# A minibinder on the strands of PriB

The surface covered by this binder lay on the β-strands and adjoining loops of the replication restart protein PriB from Haemophilus influenzae, where exposed hydrophobic side chains mingled with lysines, histidines and glutamines. Every structure and binding outcome below came from prediction, and none from experiment.

PriB target: MLKSNLKIDNRFSVMGVVSQLPKRLKSPSGIEHCKFLLEHRSDQIESGFTRQAWLKMPVQISGNQLIEKTQSITVGSKILVVGFITSHKTQSGLCQLVLHAEQIEFID

Starting binder, 93 residues: SEEEREIIEELIRLVEKYGRFPRLVRKLKKVRAKGGMTLEDVDEIISLLEDALEDTFKSVLLEDEGEELERDFKRMLELQAKLKKIAEEKRAQ

The two are predicted to dock like this:
């Protein structure tokens, strides 16, 4: 019987508006990266009540084919981002979540 | 050489500022104290610096308030390139 090689799930999806001009850099290993901030605002239902959800998610887009889709991203772009999340510890010691994009879809 | 000494001194200043790479700082200070670099020393420093650069790159990419950090990162890249040339020269001898 073959064992299934199931990947441990880490999947996060969010729609939002790009709120900062994307920053583009090439890593020391030569891989292209793009980082921007995605602002999400919505009303969600929690236990029968409306809860306002507001977040600003740093999104990192790395490498190859996906980086090409980022060429049209500007402040105000409405996009859906799907990927996995990690933590980054800042120089000041605070932790921030980062969404590593695996899919990007423009909304409109 | 004088060039090698200057590179090591500048790397110590850049790397110590951020307090995140104690093994690299220790190696740099050891090399400074003995007054010269073998090829093995240079290769080790290049390797430790590569790790430091990849980690620093994450901060440069992700943190919005890092003009000094980005400037220092670019300088560390330049110094690593100089060390790689020195390693090539030592291999060729």
């Amino acid at each position: 019987m073959l064992k299934s090689n199931l990947k441990i799930d880490n999947r996060f999806s969010v729609m939002g508006v790009v709120s900062q001009l994307p920053k583009r850099l090439k890593s020391p290993s030569g891989i292209e990266h793009c980082k921007f901030l995605l602002e999400h605002r919505s009303d969600q239902i929690e236990s029968g009540f409306t809860r306002q959800a507001w977040l600003k998610m740093p999104v990192q887009i790395s490498g190859n084919q996906l980086i090409e889709k980022t060429q049209s991203i500007t402040v105000g772009s409405k996009i859906l981002v799907v990927g996995f999340i990690t933590s980054h510890k800042t120089q000041s010691g605070l932790c921030q979540l980062v969404l590593h994009a695996e899919q990007i879809e423009f909304i409109d | 050489s004088e060039e090698e000494r200057e590179i090591i001194e500048e790397l110590i200043r850049l790397v110590e500022k951020y307090g995140r790479f104690p093994r690299l700082v220790r190696k740099l200070k050891k090399v400074r104290a003995k007054g010269g670099m073998t090829l093995e020393d240079v290769d080790e420093i290049i390797s430790l610096l590569e790790d430091a650069l990849e980690d620093t790159f994450k901060s440069v990419l992700l943190e919005d308030e890092g003009e000094e950090l980005e400037r220092d990162f670019k300088r560390m890249l330049e110094l690593q390139a100089k060390l790689k040339k020195i390693a090539e020269e030592k291999r060729a001898q």

The helical binder met PriB mainly through the end of helix 3 and the following loop. Each candidate was built on the template, meaning the best design so far, and its substitutions were carried forward only where stated.

## Helix 3 and its neighbours

With methionine in place of Leu77, the predicted interaction lost strength against the starting template. On helix 4, the leucine had no steady partner, whereas methionine reached PriB Pro28. Elsewhere, binder Ser59 lost its hydrogen bond to PriB Gln91, and the backbone of binder Val60 switched from PriB Lys23 to Lys35. The longer reach may have come at the cost of shifting helix 3.

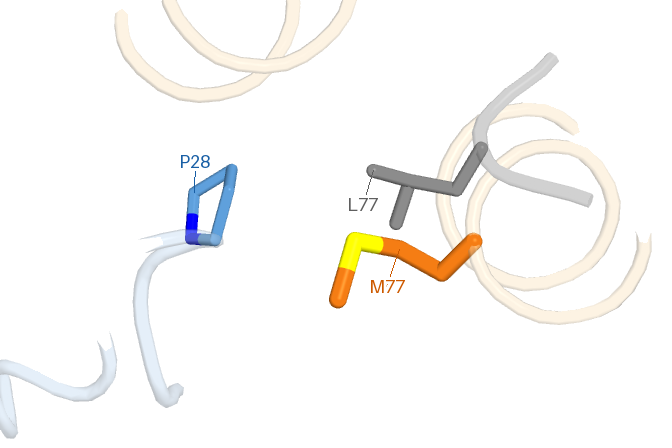
Methionine (orange) in place of Leu77 (gray), with PriB Pro28 (blue). In every panel, a dashed line is a polar contact in that particular model; the description keeps to bonds found in a majority of the models.

Tyrosine in place of Leu61, aspartate in place of Leu62 and histidine in place of Leu69 seemed to hurt predicted binding severely. Leu61 had rested against PriB Leu25, His33, Lys35 and Gln60, Leu62 had covered PriB His88 and Val98, and Leu69 had only grazed the target. No reliable pose emerged. A charge on the patch beneath Leu62 was a plausible cause, though the substitutions could not be separated.

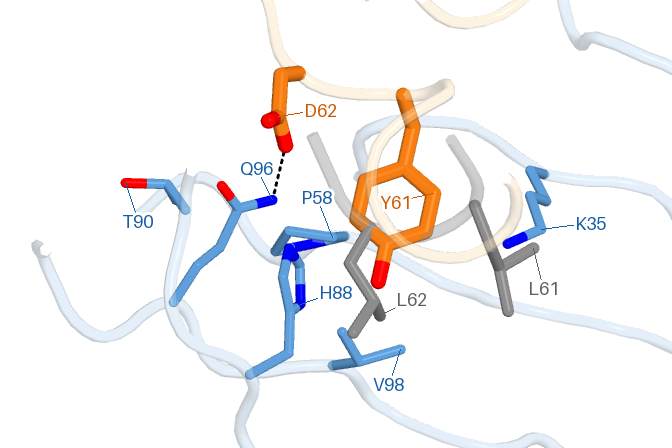
Tyrosine in place of Leu61 and aspartate in place of Leu62, with PriB Lys35, His88 and Val98 and the old binder laid onto the new pose.

A candidate with isoleucine in place of Ser59, methionine in place of Glu63 and glutamine in place of Leu69 was expected to bind far more weakly. Its placement was uncertain. Ser59 had hydrogen-bonded to PriB Gln91, and Glu63 to PriB His88 and the Gln91 backbone. Neither nonpolar replacement could supply such bonds, but no single substitution could be blamed.

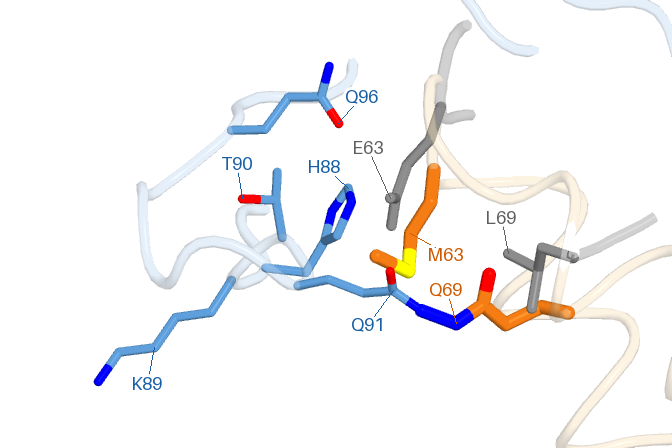
Methionine in place of Glu63 and glutamine in place of Leu69, with PriB His88, Thr90 and Gln91.

Grafting on tyrosine in place of Glu54, isoleucine in place of Thr56 and leucine in place of Ser59 left the modelled grip about the same. Tyrosine still lay against PriB Pro28 but gave up a hydrogen bond to the target's Ser29 backbone, and position 56 stayed unengaged. Leucine exchanged serine's hydrogen bond for packing against PriB His88, Thr90 and Gln91. The gains and losses may have cancelled.

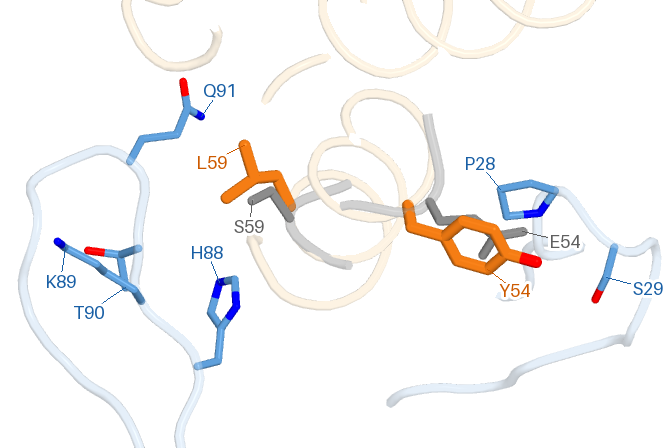
Leucine in place of Ser59 and tyrosine in place of Glu54, with PriB Pro28, Ser29, His88 and Gln91.

With isoleucine in place of Val60, the binder's predicted hold loosened. Valine had bonded to PriB Lys23 through its backbone, which isoleucine could in principle also do. The extra methyl group may have crowded the site, but the pose was too uncertain to tell.

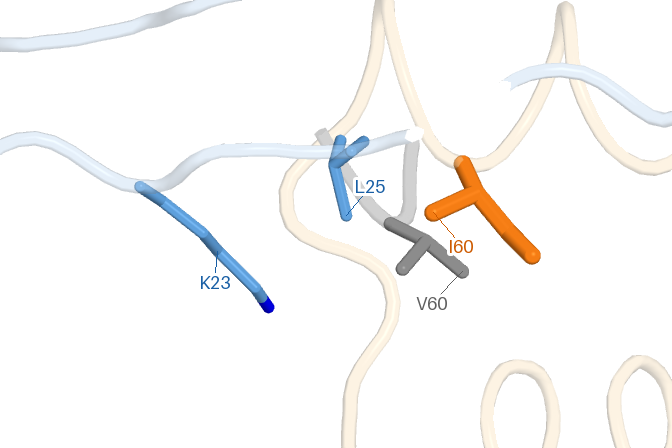
Isoleucine in place of Val60, with PriB Lys23 and Leu25.

## The PriB surface from Leu25 to Lys35

With leucine in place of Phe57, the computed interaction lost a great deal of strength. The ring had spread from helix 3 across PriB Leu25, Lys26, Ser27, Pro28 and His33, and without it the binder found no convincing position. Hydrophobicity alone was apparently insufficient where a broad, flat face had lain.

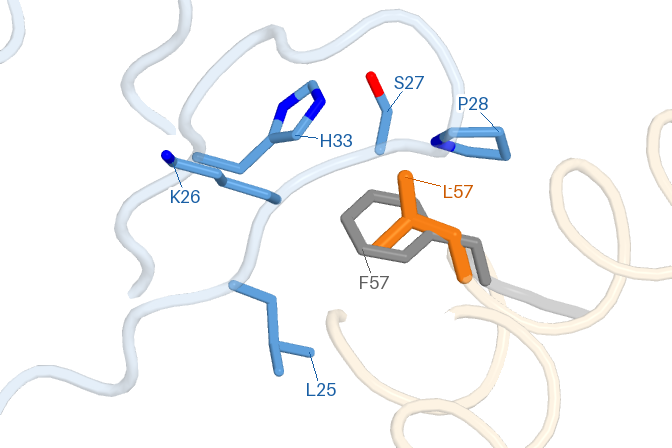
Leucine in place of Phe57, with PriB Leu25 through Pro28 and His33.

Leucine in place of Phe57, now joined by leucine in place of Ala81, again seemed very damaging to predicted binding. Ala81, on helix 4, had no regular contact with PriB, and enlarging it did not restore a dependable pose.

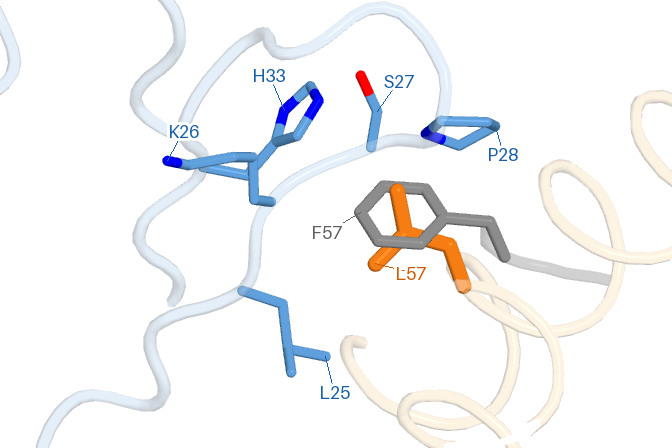
Leucine in place of Phe57, with PriB Leu25, Pro28 and His33.

Putting asparagine in place of Asp64 was predicted to compromise binding. This loop aspartate had formed a salt bridge with PriB Lys35 and a hydrogen bond with PriB Gln20. Asparagine has nearly the same shape, which pointed to the lost charge, although no trustworthy pose was available to confirm it.

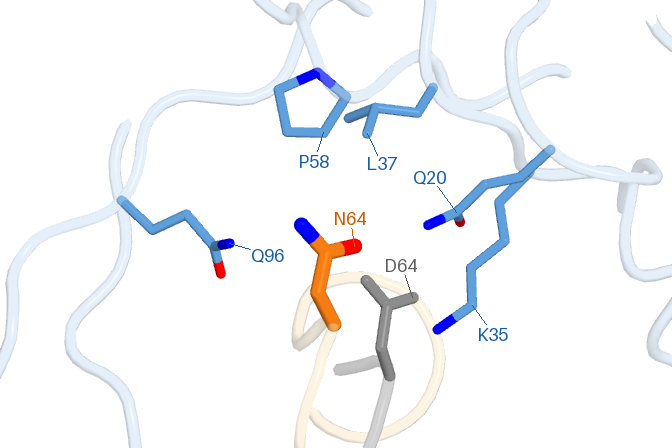
Asparagine in place of Asp64, with PriB Gln20 and Lys35.

Introducing isoleucine in place of Phe57 and serine in place of Leu62 greatly loosened the expected grip. The candidate lacked both the aromatic ring and the leucine covering PriB His88 and Val98, and could not be placed with confidence. Loss of hydrophobic coverage was the likely reason.

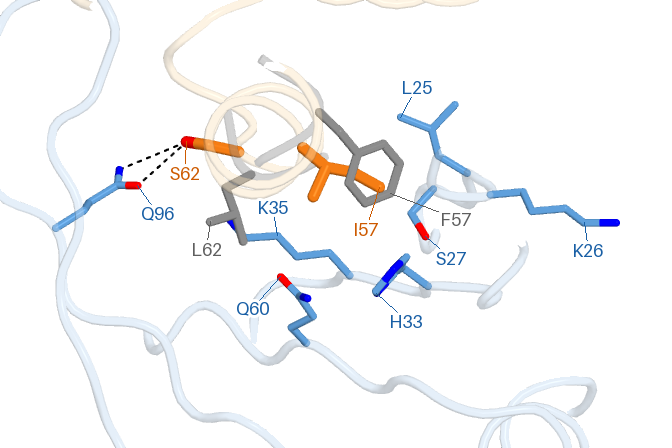
Isoleucine in place of Phe57 and serine in place of Leu62, with PriB Leu25, His33 and Lys35.

With isoleucine in place of Glu63, the modelled hold was essentially unchanged. The contacts nevertheless moved considerably: glutamate had faced PriB His88, Thr90 and Gln91, while isoleucine settled against PriB Gln20, Phe36, Leu37 and Pro58 and bonded through its backbone to the target's Gln96. This more hydrophobic site perhaps repaid the lost polar bonds. The template kept its glutamate.

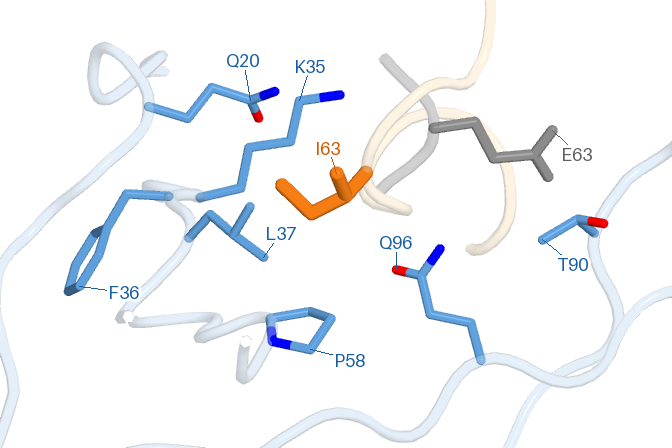
Isoleucine in place of Glu63, with PriB Gln20, Phe36, Leu37 and Pro58.

## The PriB strand around Lys26

With tyrosine in place of Phe73, the predicted interaction gained strength, and this candidate became the template. From helix 4, phenylalanine had touched only PriB Pro28. Tyrosine kept that contact, added PriB Leu25 and hydrogen-bonded to the target's Lys26 backbone. Its hydroxyl probably fastened the ring to the strand, outweighing hydrogen bonds lost elsewhere, including that from binder Asp64 to PriB Gln20.

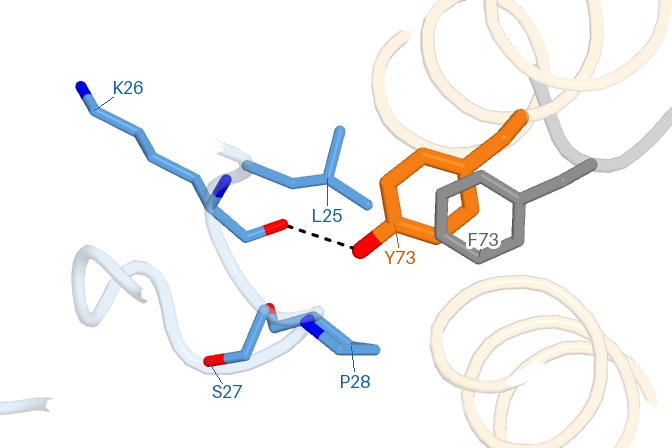
Tyrosine in place of Phe73, with PriB Leu25, Lys26 and Pro28.

Glycine in place of Ser1 together with leucine in place of Phe57 seemed to hurt computed binding. Position 1 had no steady contact in either form. Leucine reached PriB Leu25 and Ser27 but missed Lys26, Pro28 and His33, supporting the idea that this site needed the breadth of a ring.

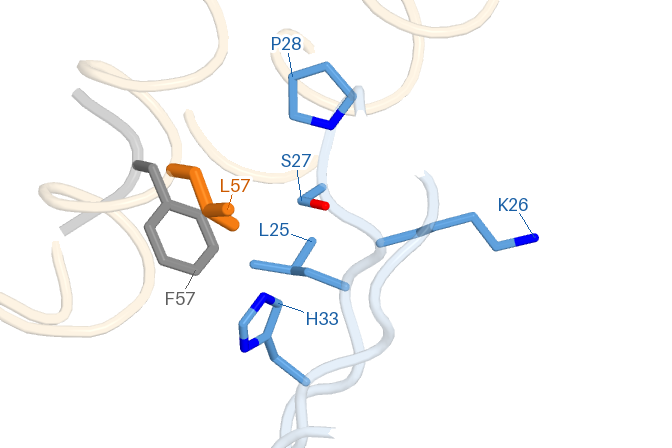
Leucine in place of Phe57, with PriB Leu25, Ser27 and His33.

## The end of helix 3 and the following loop

With glutamine in place of Lys58 and serine in place of Glu63, binding was expected to suffer. Lysine had merely brushed PriB His88, whereas glutamine packed against it and hydrogen-bonded to PriB Gln60. Serine, however, lost glutamate's contacts with the target's His88, Thr90 and Gln91, making only a backbone bond to PriB Lys23. That loss may have been the larger effect.

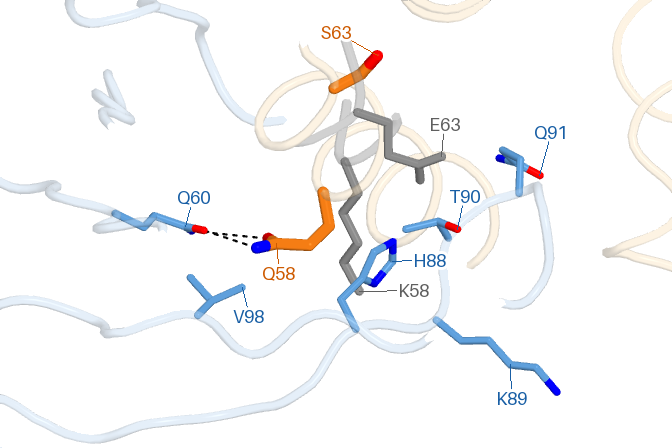
Serine in place of Glu63 and glutamine in place of Lys58, with PriB Gln60, His88 and Gln91.

Adding histidine in place of Lys58, phenylalanine in place of Leu61 and phenylalanine in place of Gln80 left the predicted grip much as it was. Phe61 retained leucine's partners and added PriB Cys34 and a backbone bond to PriB Lys35, but neighbouring binder Leu62 came off the target's His88 and Val98. His58 had no steady partner, and Phe80 only skimmed PriB Pro28. Packing seemed to have been redistributed without net gain.

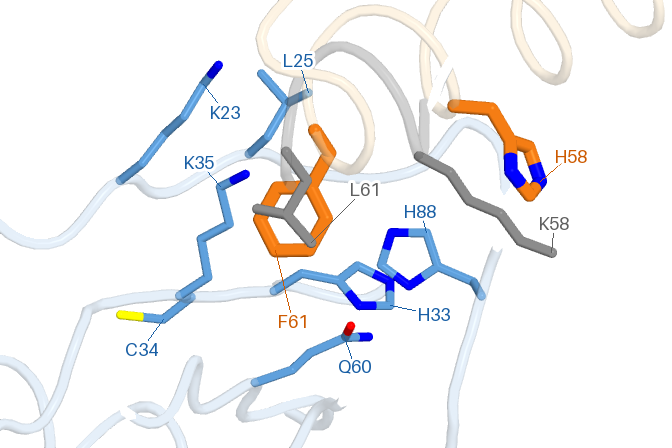
Phenylalanine in place of Leu61 and histidine in place of Lys58, with PriB Leu25, Cys34, Lys35 and His88.

With threonine in place of Leu61, the computed hold slackened. Threonine left PriB Leu25, His33 and Gln60 and lay against the target's Lys35, Phe36 and Leu37, while binder Glu63 lost PriB His88 and Thr90. A small, partly polar side chain apparently could not keep the helix in its former seat.

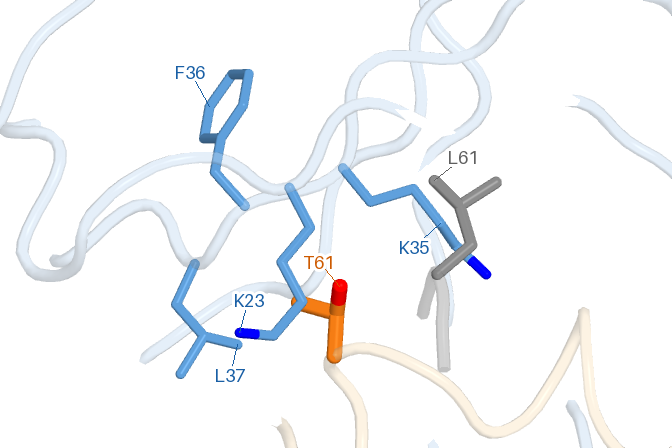
Threonine in place of Leu61, with PriB Lys35, Phe36 and Leu37 and the old binder laid onto the new pose.

## The margins at PriB Pro28 and Gln91

With isoleucine in place of Val42, leucine in place of Tyr73 and valine in place of Ala81, the modelled interaction weakened. Positions 42 and 81 had no lasting target contact before or after. Leucine at 73 lost both the ring's packing and the bond to the PriB Lys26 backbone, making it the likeliest cause, though it was not tested alone.

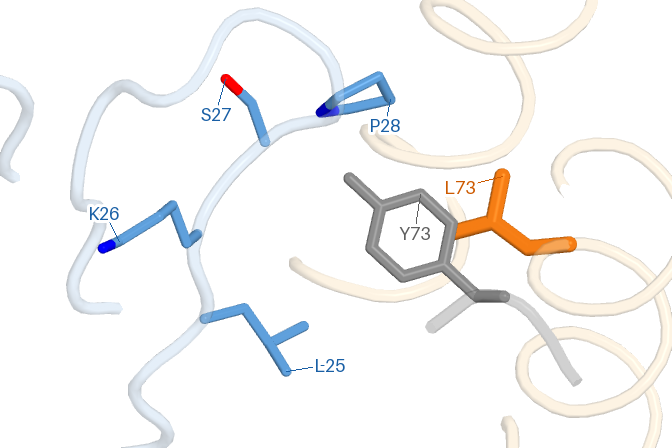
Leucine in place of Tyr73, with PriB Leu25, Lys26 and Pro28.

Asparagine in place of Glu63 appeared to harm predicted binding. Like serine, it made only a backbone bond to PriB Lys23. Short polar side chains seemingly could neither reach PriB His88 and Gln91, as glutamate did, nor compensate with hydrophobic packing, as isoleucine had on the earlier template.

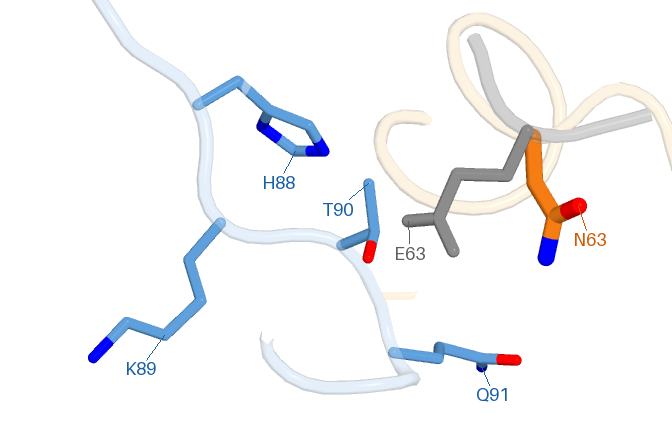
Asparagine in place of Glu63, with PriB His88, Thr90 and Gln91.

Aspartate in place of Glu50 with phenylalanine in place of Gln80 slightly improved predicted binding, and both entered the template. Asp50 on helix 3 only grazed PriB Pro28, as glutamate had, and Phe80 on helix 4 came just within reach of it. Binder Tyr73 lost its packing there. The contacts did not explain this small gain.

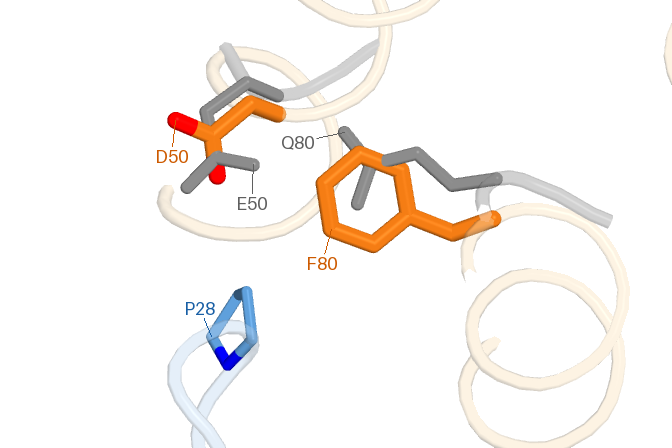
Aspartate in place of Glu50 and phenylalanine in place of Gln80, with PriB Pro28.

Grafting on serine in place of Glu3, methionine in place of Arg5 and isoleucine in place of Ser59 improved the predicted grip, and all three were kept. The helix 1 positions had no steady contact with PriB. Isoleucine packed against PriB Gln91, where serine had hydrogen-bonded, and binder Glu65 gained a hydrogen bond to that glutamine. This pairing may have helped, but isoleucine was never tested alone and had also appeared in a much poorer candidate alongside substitutions at 63 and 69.

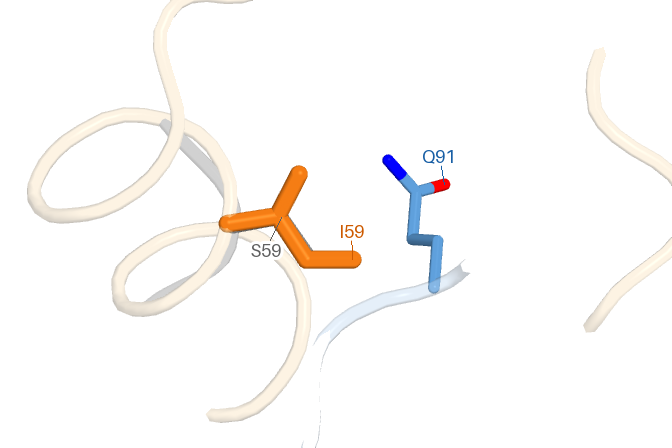
Isoleucine in place of Ser59, with PriB Gln91.

## The whole interface

That last candidate was the best overall, with a confidently modelled interface and predicted binding far better than at the start. It carried the new residues Ser3, Met5, Asp50, Ile59, Tyr73 and Phe80.

Final binder: SESEMEIIEELIRLVEKYGRFPRLVRKLKKVRAKGGMTLEDVDEIISLLDDALEDTFKIVLLEDEGEELERDYKRMLELFAKLKKIAEEKRAQ

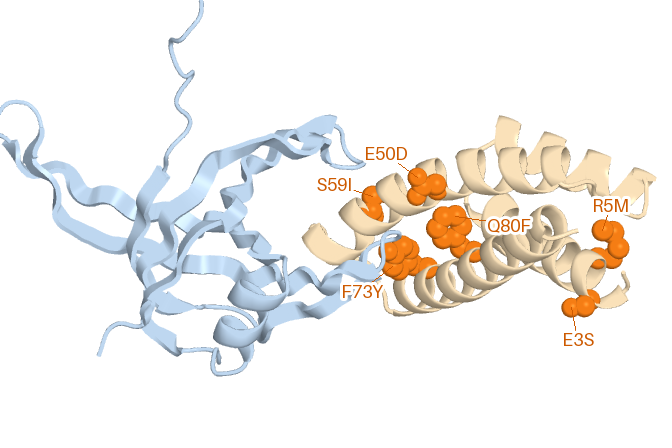
The final complex, with PriB in pale blue, the binder in pale orange and side chains differing from the start as orange spheres.

The predictions favored a binder that laid phenylalanine at 57 across PriB Leu25 through Pro28, with tyrosine at 73 bonding to the backbone of the same stretch. They favored a large hydrophobic residue at 61 and a long glutamate at 63 reaching PriB His88 and Gln91, although isoleucine there was tolerated in another arrangement. Leucine at 62 over PriB His88 and Val98, and isoleucine at 59 against PriB Gln91, had support only from combined substitutions.

The computed outcomes argued for leaving binder Val60, Asp64 and Leu77 alone, since even conservative replacements fared worse. Above all, they argued against exchanging the rings at 57 and 73 for aliphatic side chains, and against short polar residues at 61, 62 or 63.